Reshaping a nanobody against a bacterial nucleotidyltransferase domain

The target, a bacterial polymerase beta nucleotidyltransferase domain-containing protein: MISDTEREAIIQCARKFGASRVYLFGSCTQKERGYHDIDIAVEGIPPHRFFKFYAEVMRQLNQPVDVIDLSEQNPLAQLVKERGIVIYG

The starting binder, a nanobody: QVQLQESGGGLVQPGGSLRLSCAASGFTIGLLKMRWYRQAPGEEREFVAFIMRFTGITNYADSVKGRFTISRDNGKNTLYLQMNSLKPEDTAVYFCVAEAVFEPESWGQGTQVTVSS

Modelled complex:
Amino acid sequence: MISDTEREAIIQCARKFGASRVYLFGSCTQKERGYHDIDIAVEGIPPHRFFKFYAEVMRQLNQPVDVIDLSEQNPLAQLVKERGIVIYG
Amino acid sequence: QVQLQESGGGLVQPGGSLRLSCAASGFTIGLLKMRWYRQAPGEEREFVAFIMRFTGITNYADSVKGRFTISRDNGKNTLYLQMNSLKPEDTAVYFCVAEAVFEPESWGQGTQVTVSS
Repeated sequence: MISDTEREAIIQCARKFGASRVYLFGSCTQKERGYHDIDIAVEGIPPHRFFKFYAEVMRQLNQPVDVIDLSEQNPLAQLVKERGIVIYG
Repeated sequence: QVQLQESGGGLVQPGGSLRLSCAASGFTIGLLKMRWYRQAPGEEREFVAFIMRFTGITNYADSVKGRFTISRDNGKNTLYLQMNSLKPEDTAVYFCVAEAVFEPESWGQGTQVTVSS
């Protein structure tokens, strides 16, 4: 599971950039240690702000981050919405 | 089940270059989180590089920044690692690693890279 510091940083970025919801998914949702990157998915960020949001999240975290925009047509969107962990919204 | 096959390793002199390939089958590479790891004898495995699924944004370990480039070719369903300015400390078995969403990661068998004068 990601740290409280990492979680708070993601939430701060989500709030700043106007996300309506953020999901956590992938190996970083596991309680055991061993994840090497962080997978998040976001809804509600306007398209012109998405890369700024991503850049800020990368700047705040010490681990590699994979960010998926669920506001677009995305083949993973339904699976992430069904099985991801909501951390904001 | 995704299957991964690395290739392109070998023996090279310091300062040389190699390009590693990782052919994926069973899944479309664009839906996989793909990474390179390496392991030298007696060491823990070490993250080398990853490429994001959709944006293609890359990230590298500090020890390889500026020398290594990760890329992919969706048409060939293949991940690459271009290694330039190789040093003896880059000697390791290099692994391609793939993770589908909500599935355990899959590892290739590895390809040996040896950098020696």

The target site has an acidic center made of D37, D39 and D66. Near it lie a hydrophobic patch (F25, I68, P75, L76, L79), a helix bearing F51, Y54 and M58, and a loop running from N62 to P64. Residues are numbered sequentially along each chain, not by an antibody scheme. All structures and binding outcomes here are computed, with no measured affinities behind them. Each step makes one swap in the parent, the best binder so far.

Does the V101L variant, altered in CDR3, bind the target more tightly than the parent? No, predicted binding is essentially unchanged. The binder's valine rests against target F25, L76 and L79. Leucine is also hydrophobic and a carbon larger, but this variant cannot be placed reliably on the target, so its contacts are unknown. Valine stays.

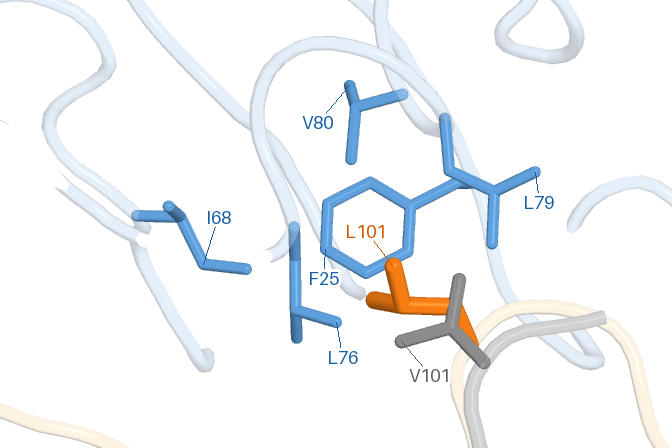
V101L near target F25, L76 and L79, with the old side chain in gray, the new one in orange and target residues in blue. Throughout, dashed lines are the polar contacts of just the one model drawn; the text goes by what most predictions agree on, which may be fewer bonds.

Is the N59F variant, altered in CDR2, a tighter or a looser binder? Neither; its computed affinity matches the parent's. The asparagine touches target P64, whereas the phenylalanine lies against target Y54 and M58. Binder F50 also picks up target D66 as binder M52 lets go of it. These exchanges seem to cancel, and the swap is not kept.

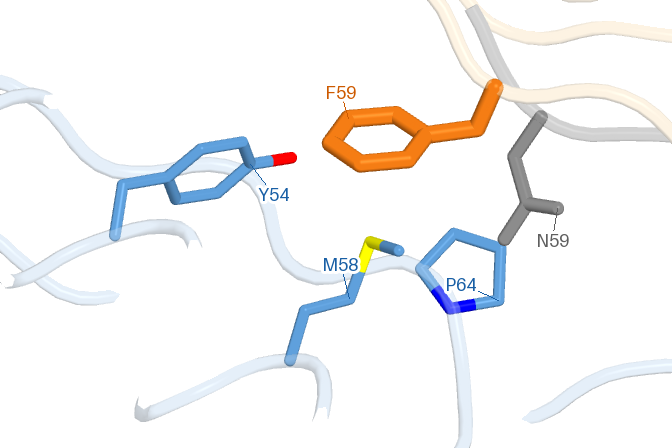
N59F with target Y54, M58 and P64.

Is K33R, in CDR1, harmful or helpful? Neither, by prediction. The binder's lysine forms salt bridges with target D37 and D39. Arginine preserves the positive charge, but the modelled complex is too uncertain to show whether it preserves the bridges. Lysine remains.

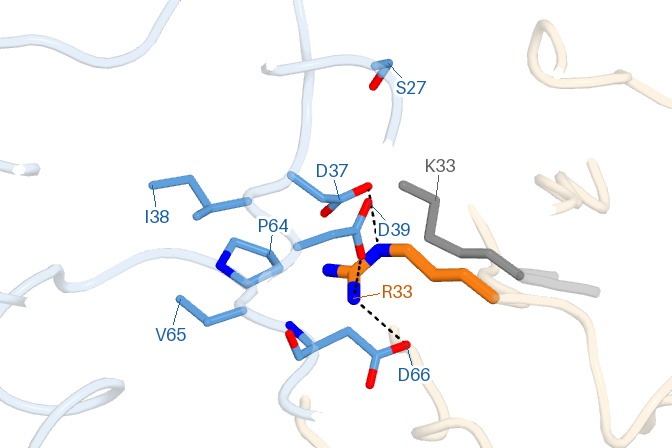
K33R with target D37, D39 and D66.

Would F54I, in CDR2, count as an affinity-maturing swap? No, predicted affinity stays flat. The binder's phenylalanine covers target I68, N74, P75 and L76. Isoleucine is smaller and branches close to the backbone, and no dependable placement emerges to show how it fits. The parent is unchanged.

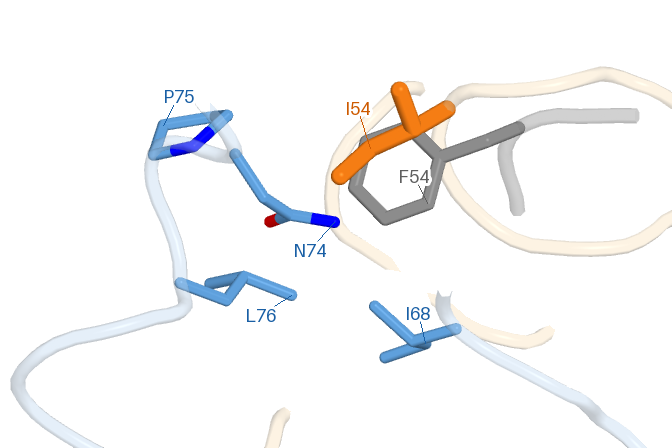
F54I with target I68, N74, P75 and L76.

Is F54L an upgrade over the parent? No, it is computed to be a sideways move. Leucine only grazes target I68, N74 and L76, and misses P75. Losing the ring's broader contact has no apparent cost, but it brings no gain either, so the swap is set aside.

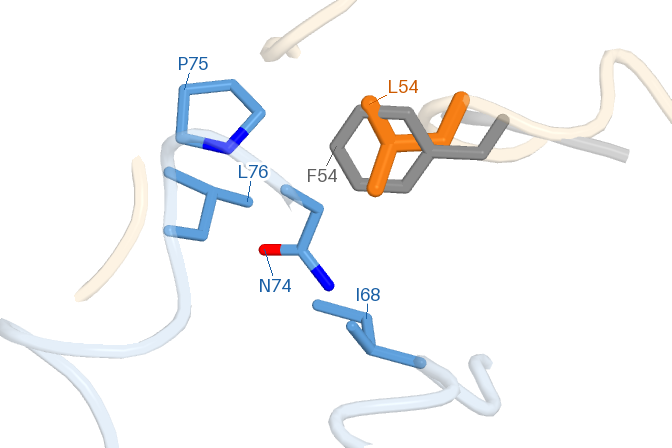
F54L with target I68, N74, P75 and L76.

Does R35K, in CDR1, make the binder hold more tightly? No, modelled binding is about the same. The arginine forms a salt bridge with target D37, while the shorter lysine finds no lasting partner on the target. This bridge may add little in the present parent, perhaps because binder K33 also pairs with D37. Arginine is retained.

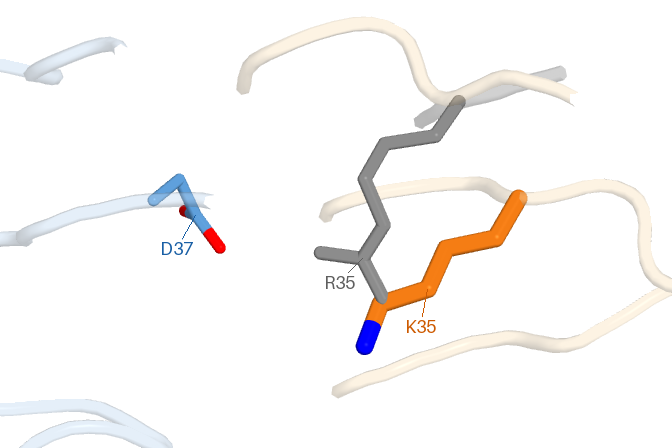
R35K with target D37.

Is the M52A variant, altered in CDR2, a tighter or a looser binder? Tighter, according to the prediction. The methionine touches target Y54, D66 and V67, and alanine reaches only D66. Its neighbors gain, however: binder F50 now meets target D37 and V65, and the backbone of binder R53 forms a hydrogen bond with target D66. In CDR3, binder E99 loses a hydrogen bond to the backbone of target S27, and binder V101 loses target L79. A plausible reading is that removing bulk lets CDR2 settle closer to the target's strand, which outweighs those losses. This variant becomes the parent.

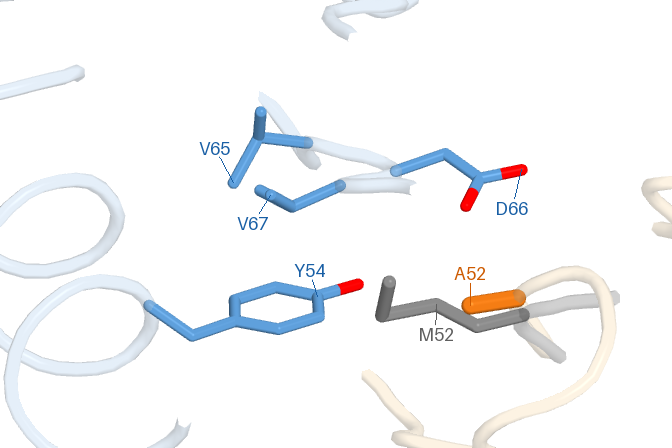
M52A with target Y54, V65, D66 and V67.

With A52 in place, is K33R harmful or helpful? Harmful, the prediction suggests. Both side chains form salt bridges with target D37 and D39, but only lysine also touches D66. Binder F102 loses target V80, while binder E99 gains hydrogen bonds to target S27 and binder V101 recovers L79. The contacts give no clear verdict, though arginine's broad tip may fit less well now that CDR2 has shifted. Lysine stays.

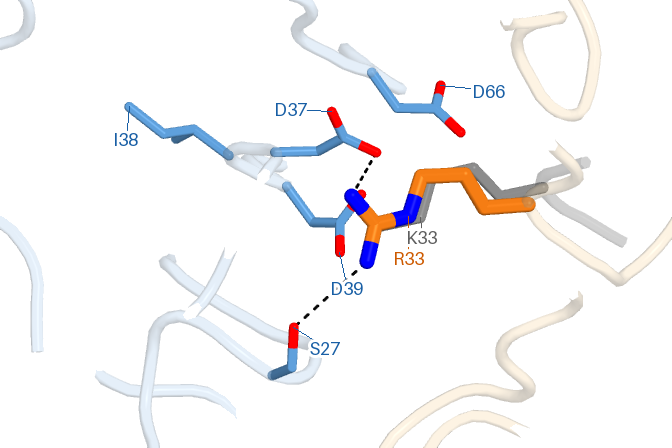
K33R with target S27, D37, D39 and D66.

Would N59F mature affinity in this parent? Yes, it is predicted to. The asparagine touches only target P64, while the ring now extends along target N62, Q63 and P64. In the starting binder, the same swap met target Y54 and M58 and gave no benefit. M52A therefore seems to have changed what this position can reach, giving the flat ring a loop to lie against. F59 joins A52 in the parent.

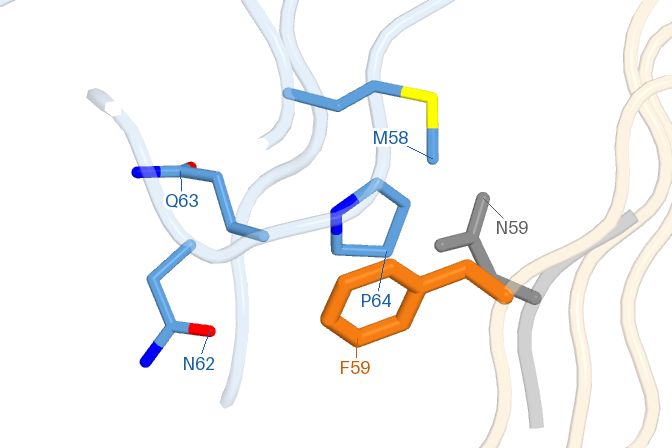
N59F with target M58, N62, Q63 and P64.

Is F50N, in the binder's CDR2, an upgrade? No, it is a predicted downgrade. The phenylalanine spans target D37, P64, V65 and D66, whereas the small, polar asparagine keeps only P64. Binder R35 makes added contact with target D37, but this apparently cannot replace the surface the ring covered. The swap is dropped.

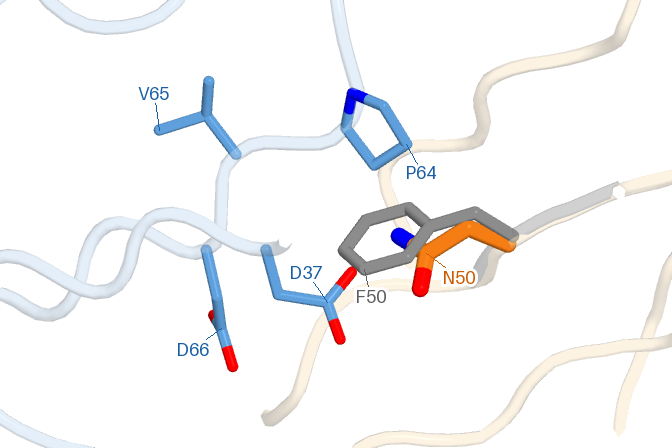
Binder F50N with target D37, P64, V65 and D66.

Does the F59K variant bind more tightly than the parent? No; computed binding is weaker. Lysine keeps target P64 but gives up N62 and Q63, and a restored hydrogen bond from binder E99 to the backbone of target S27 does not compensate. A flexible, charged chain is probably a poor substitute for a flat ring along this loop. F59 remains.

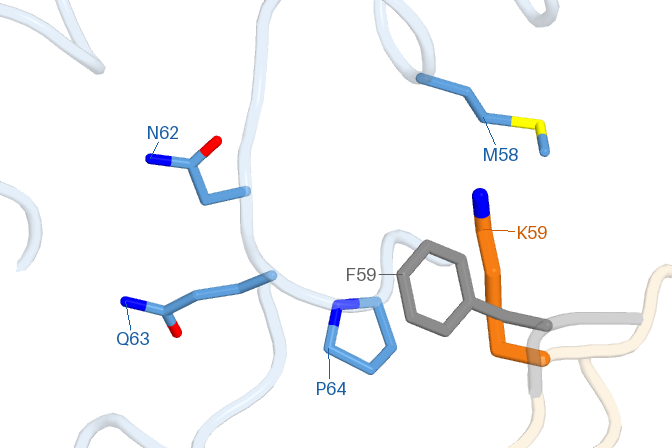
F59K with target N62, Q63 and P64.

Is the binder's F50Y variant tighter or looser than the parent? Looser, as modelled. Tyrosine adds a hydroxyl and forms hydrogen bonds to the backbone of target V65 and D66. It still lies against target P64 and V65, but loses the close fit to D37 and D66. The hydroxyl may displace the ring, and its new bonds may do little more than repay the cost of shedding water. Phenylalanine stays.

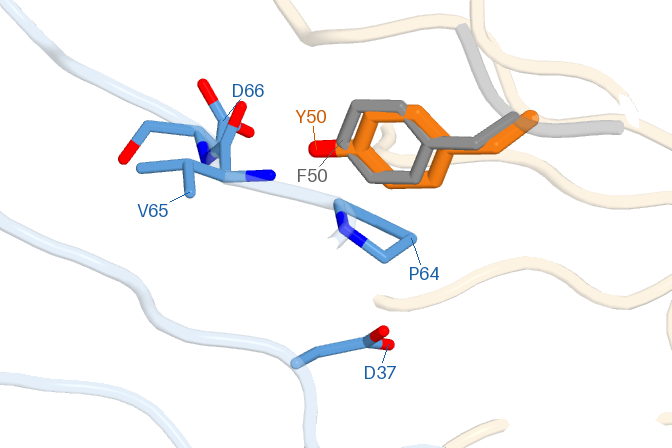
Binder F50Y with target D37, P64, V65 and D66.

Is V101L harmful or helpful in the current parent? Neither, the calculation suggests. Valine and leucine both touch target F25 and L76, so the extra carbon finds no new partner. Binder F54 slips off target N74 and P75 without evident penalty. Valine is kept.

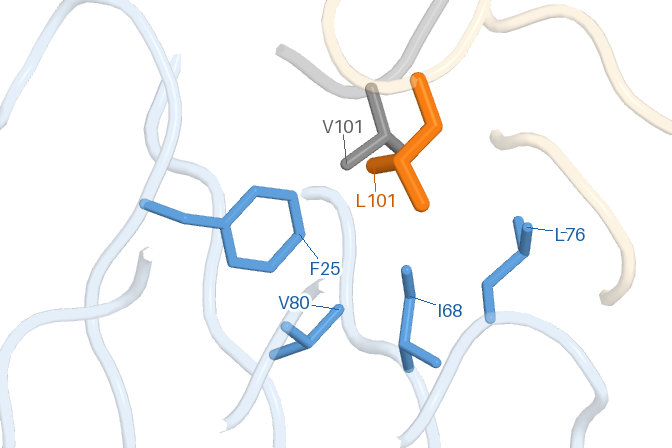
V101L with target F25, I68, L76 and V80.

Would F50I in the binder be an affinity-maturing swap? No, it erodes predicted affinity. Isoleucine keeps target D37 and P64 but falls short of the strand residues V65 and D66. Taken with the asparagine and tyrosine results, this suggests that the position needs the size and shape of a plain aromatic ring as well as its nonpolar character. The parent stands.

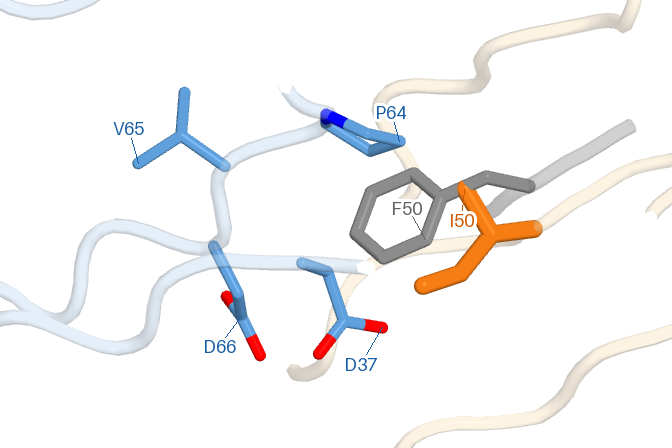
Binder F50I with target D37, P64, V65 and D66.

Is T55F, in CDR2, an upgrade? No, it is computed to be a downgrade. The threonine nestles against target F51 and Y54. Phenylalanine keeps F51 but trades Y54 for the target's F50, while the binder's own F50 loses target D66. Aromatic neighbors would seem to suit a ring, yet its bulk may lever CDR2 away from the strand. Threonine is retained.

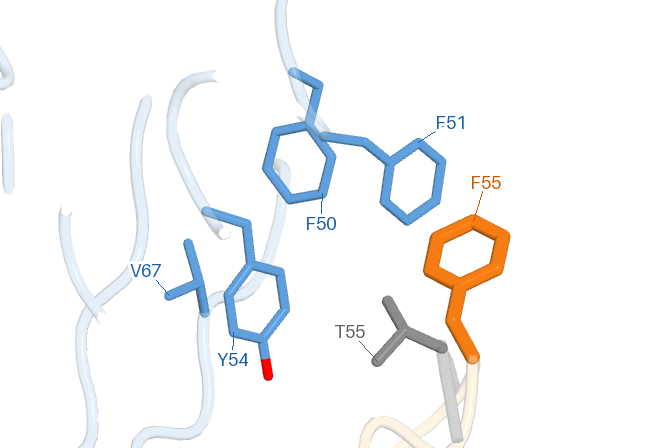
T55F with target F50, F51 and Y54.

Does the T55M variant bind more tightly? No; weaker binding is expected. Methionine makes the same trade of target Y54 for target F50, and binder F50 now loses both target D37 and D66. Since a flexible chain and a rigid ring disturb the same neighbor, size is the likely problem. T55 stays.

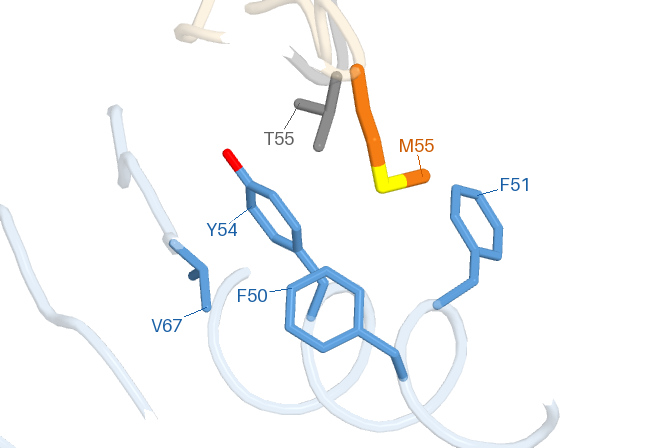
T55M with target F50, F51 and Y54.

With A52 and F59 present, is the F54L variant a tighter or a looser binder? Tighter, by prediction. Leucine holds target I68 and N74 and releases P75 and L76, while binder L31 in CDR1 gains contact with P75. The smaller side chain may leave L31 room to settle, though the contacts only partly explain the gain. A swap that made no difference in the starting binder is now carried forward.

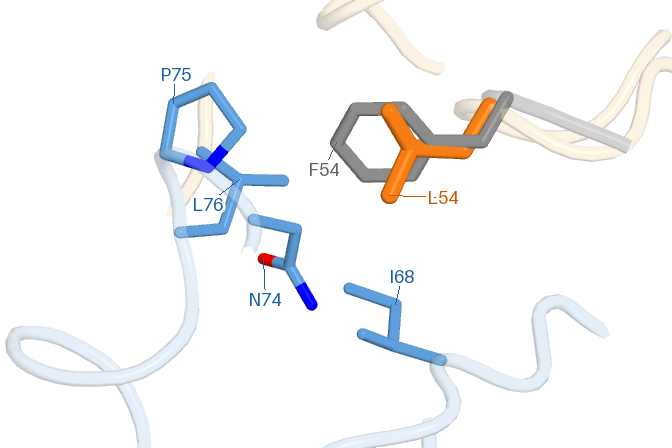
F54L with target I68, N74, P75 and L76.

The best design combines M52A, F54L and N59F, all in CDR2: QVQLQESGGGLVQPGGSLRLSCAASGFTIGLLKMRWYRQAPGEEREFVAFIARLTGITFYADSVKGRFTISRDNGKNTLYLQMNSLKPEDTAVYFCVAEAVFEPESWGQGTQVTVSS

It is predicted to bind far better than the starting nanobody, with moderate confidence in the modelled interface.

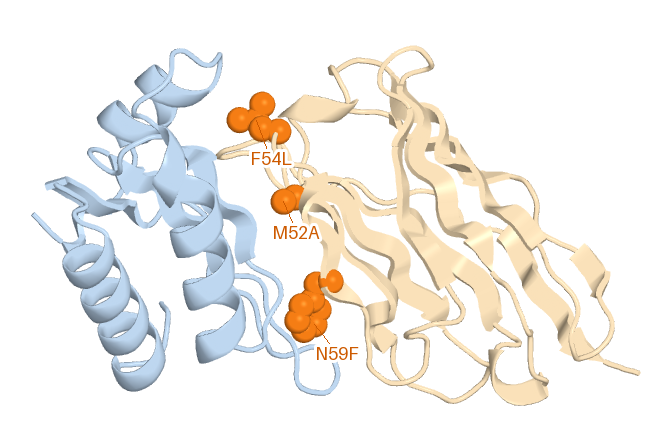
The whole final complex, with the target in pale blue, the binder in pale orange and side chains that differ from the start as orange spheres.

For this target, the predictions favor a CDR2 that fits closely along the V65–D66 strand. That means a tiny side chain at binder position 52 and phenylalanine at 50. With A52 present, they favor another phenylalanine at 59 along the target's N62–P64 loop, and with both changes, leucine at 54 against target I68. Threonine suits position 55, beside target F51 and Y54.

The target's acidic center is met by binder K33, R35 and R53, with lysine preferred over arginine at 33 once A52 is present. Its hydrophobic patch is covered by binder L31, V101 and F102, and leucine at 101 offers no predicted gain. The predictions discourage bulk at 52 and 55, lysine at 59, and asparagine, isoleucine or tyrosine at 50. They also favor revisiting neutral swaps after a neighbor changes, since N59F and F54L each helped only in a later parent.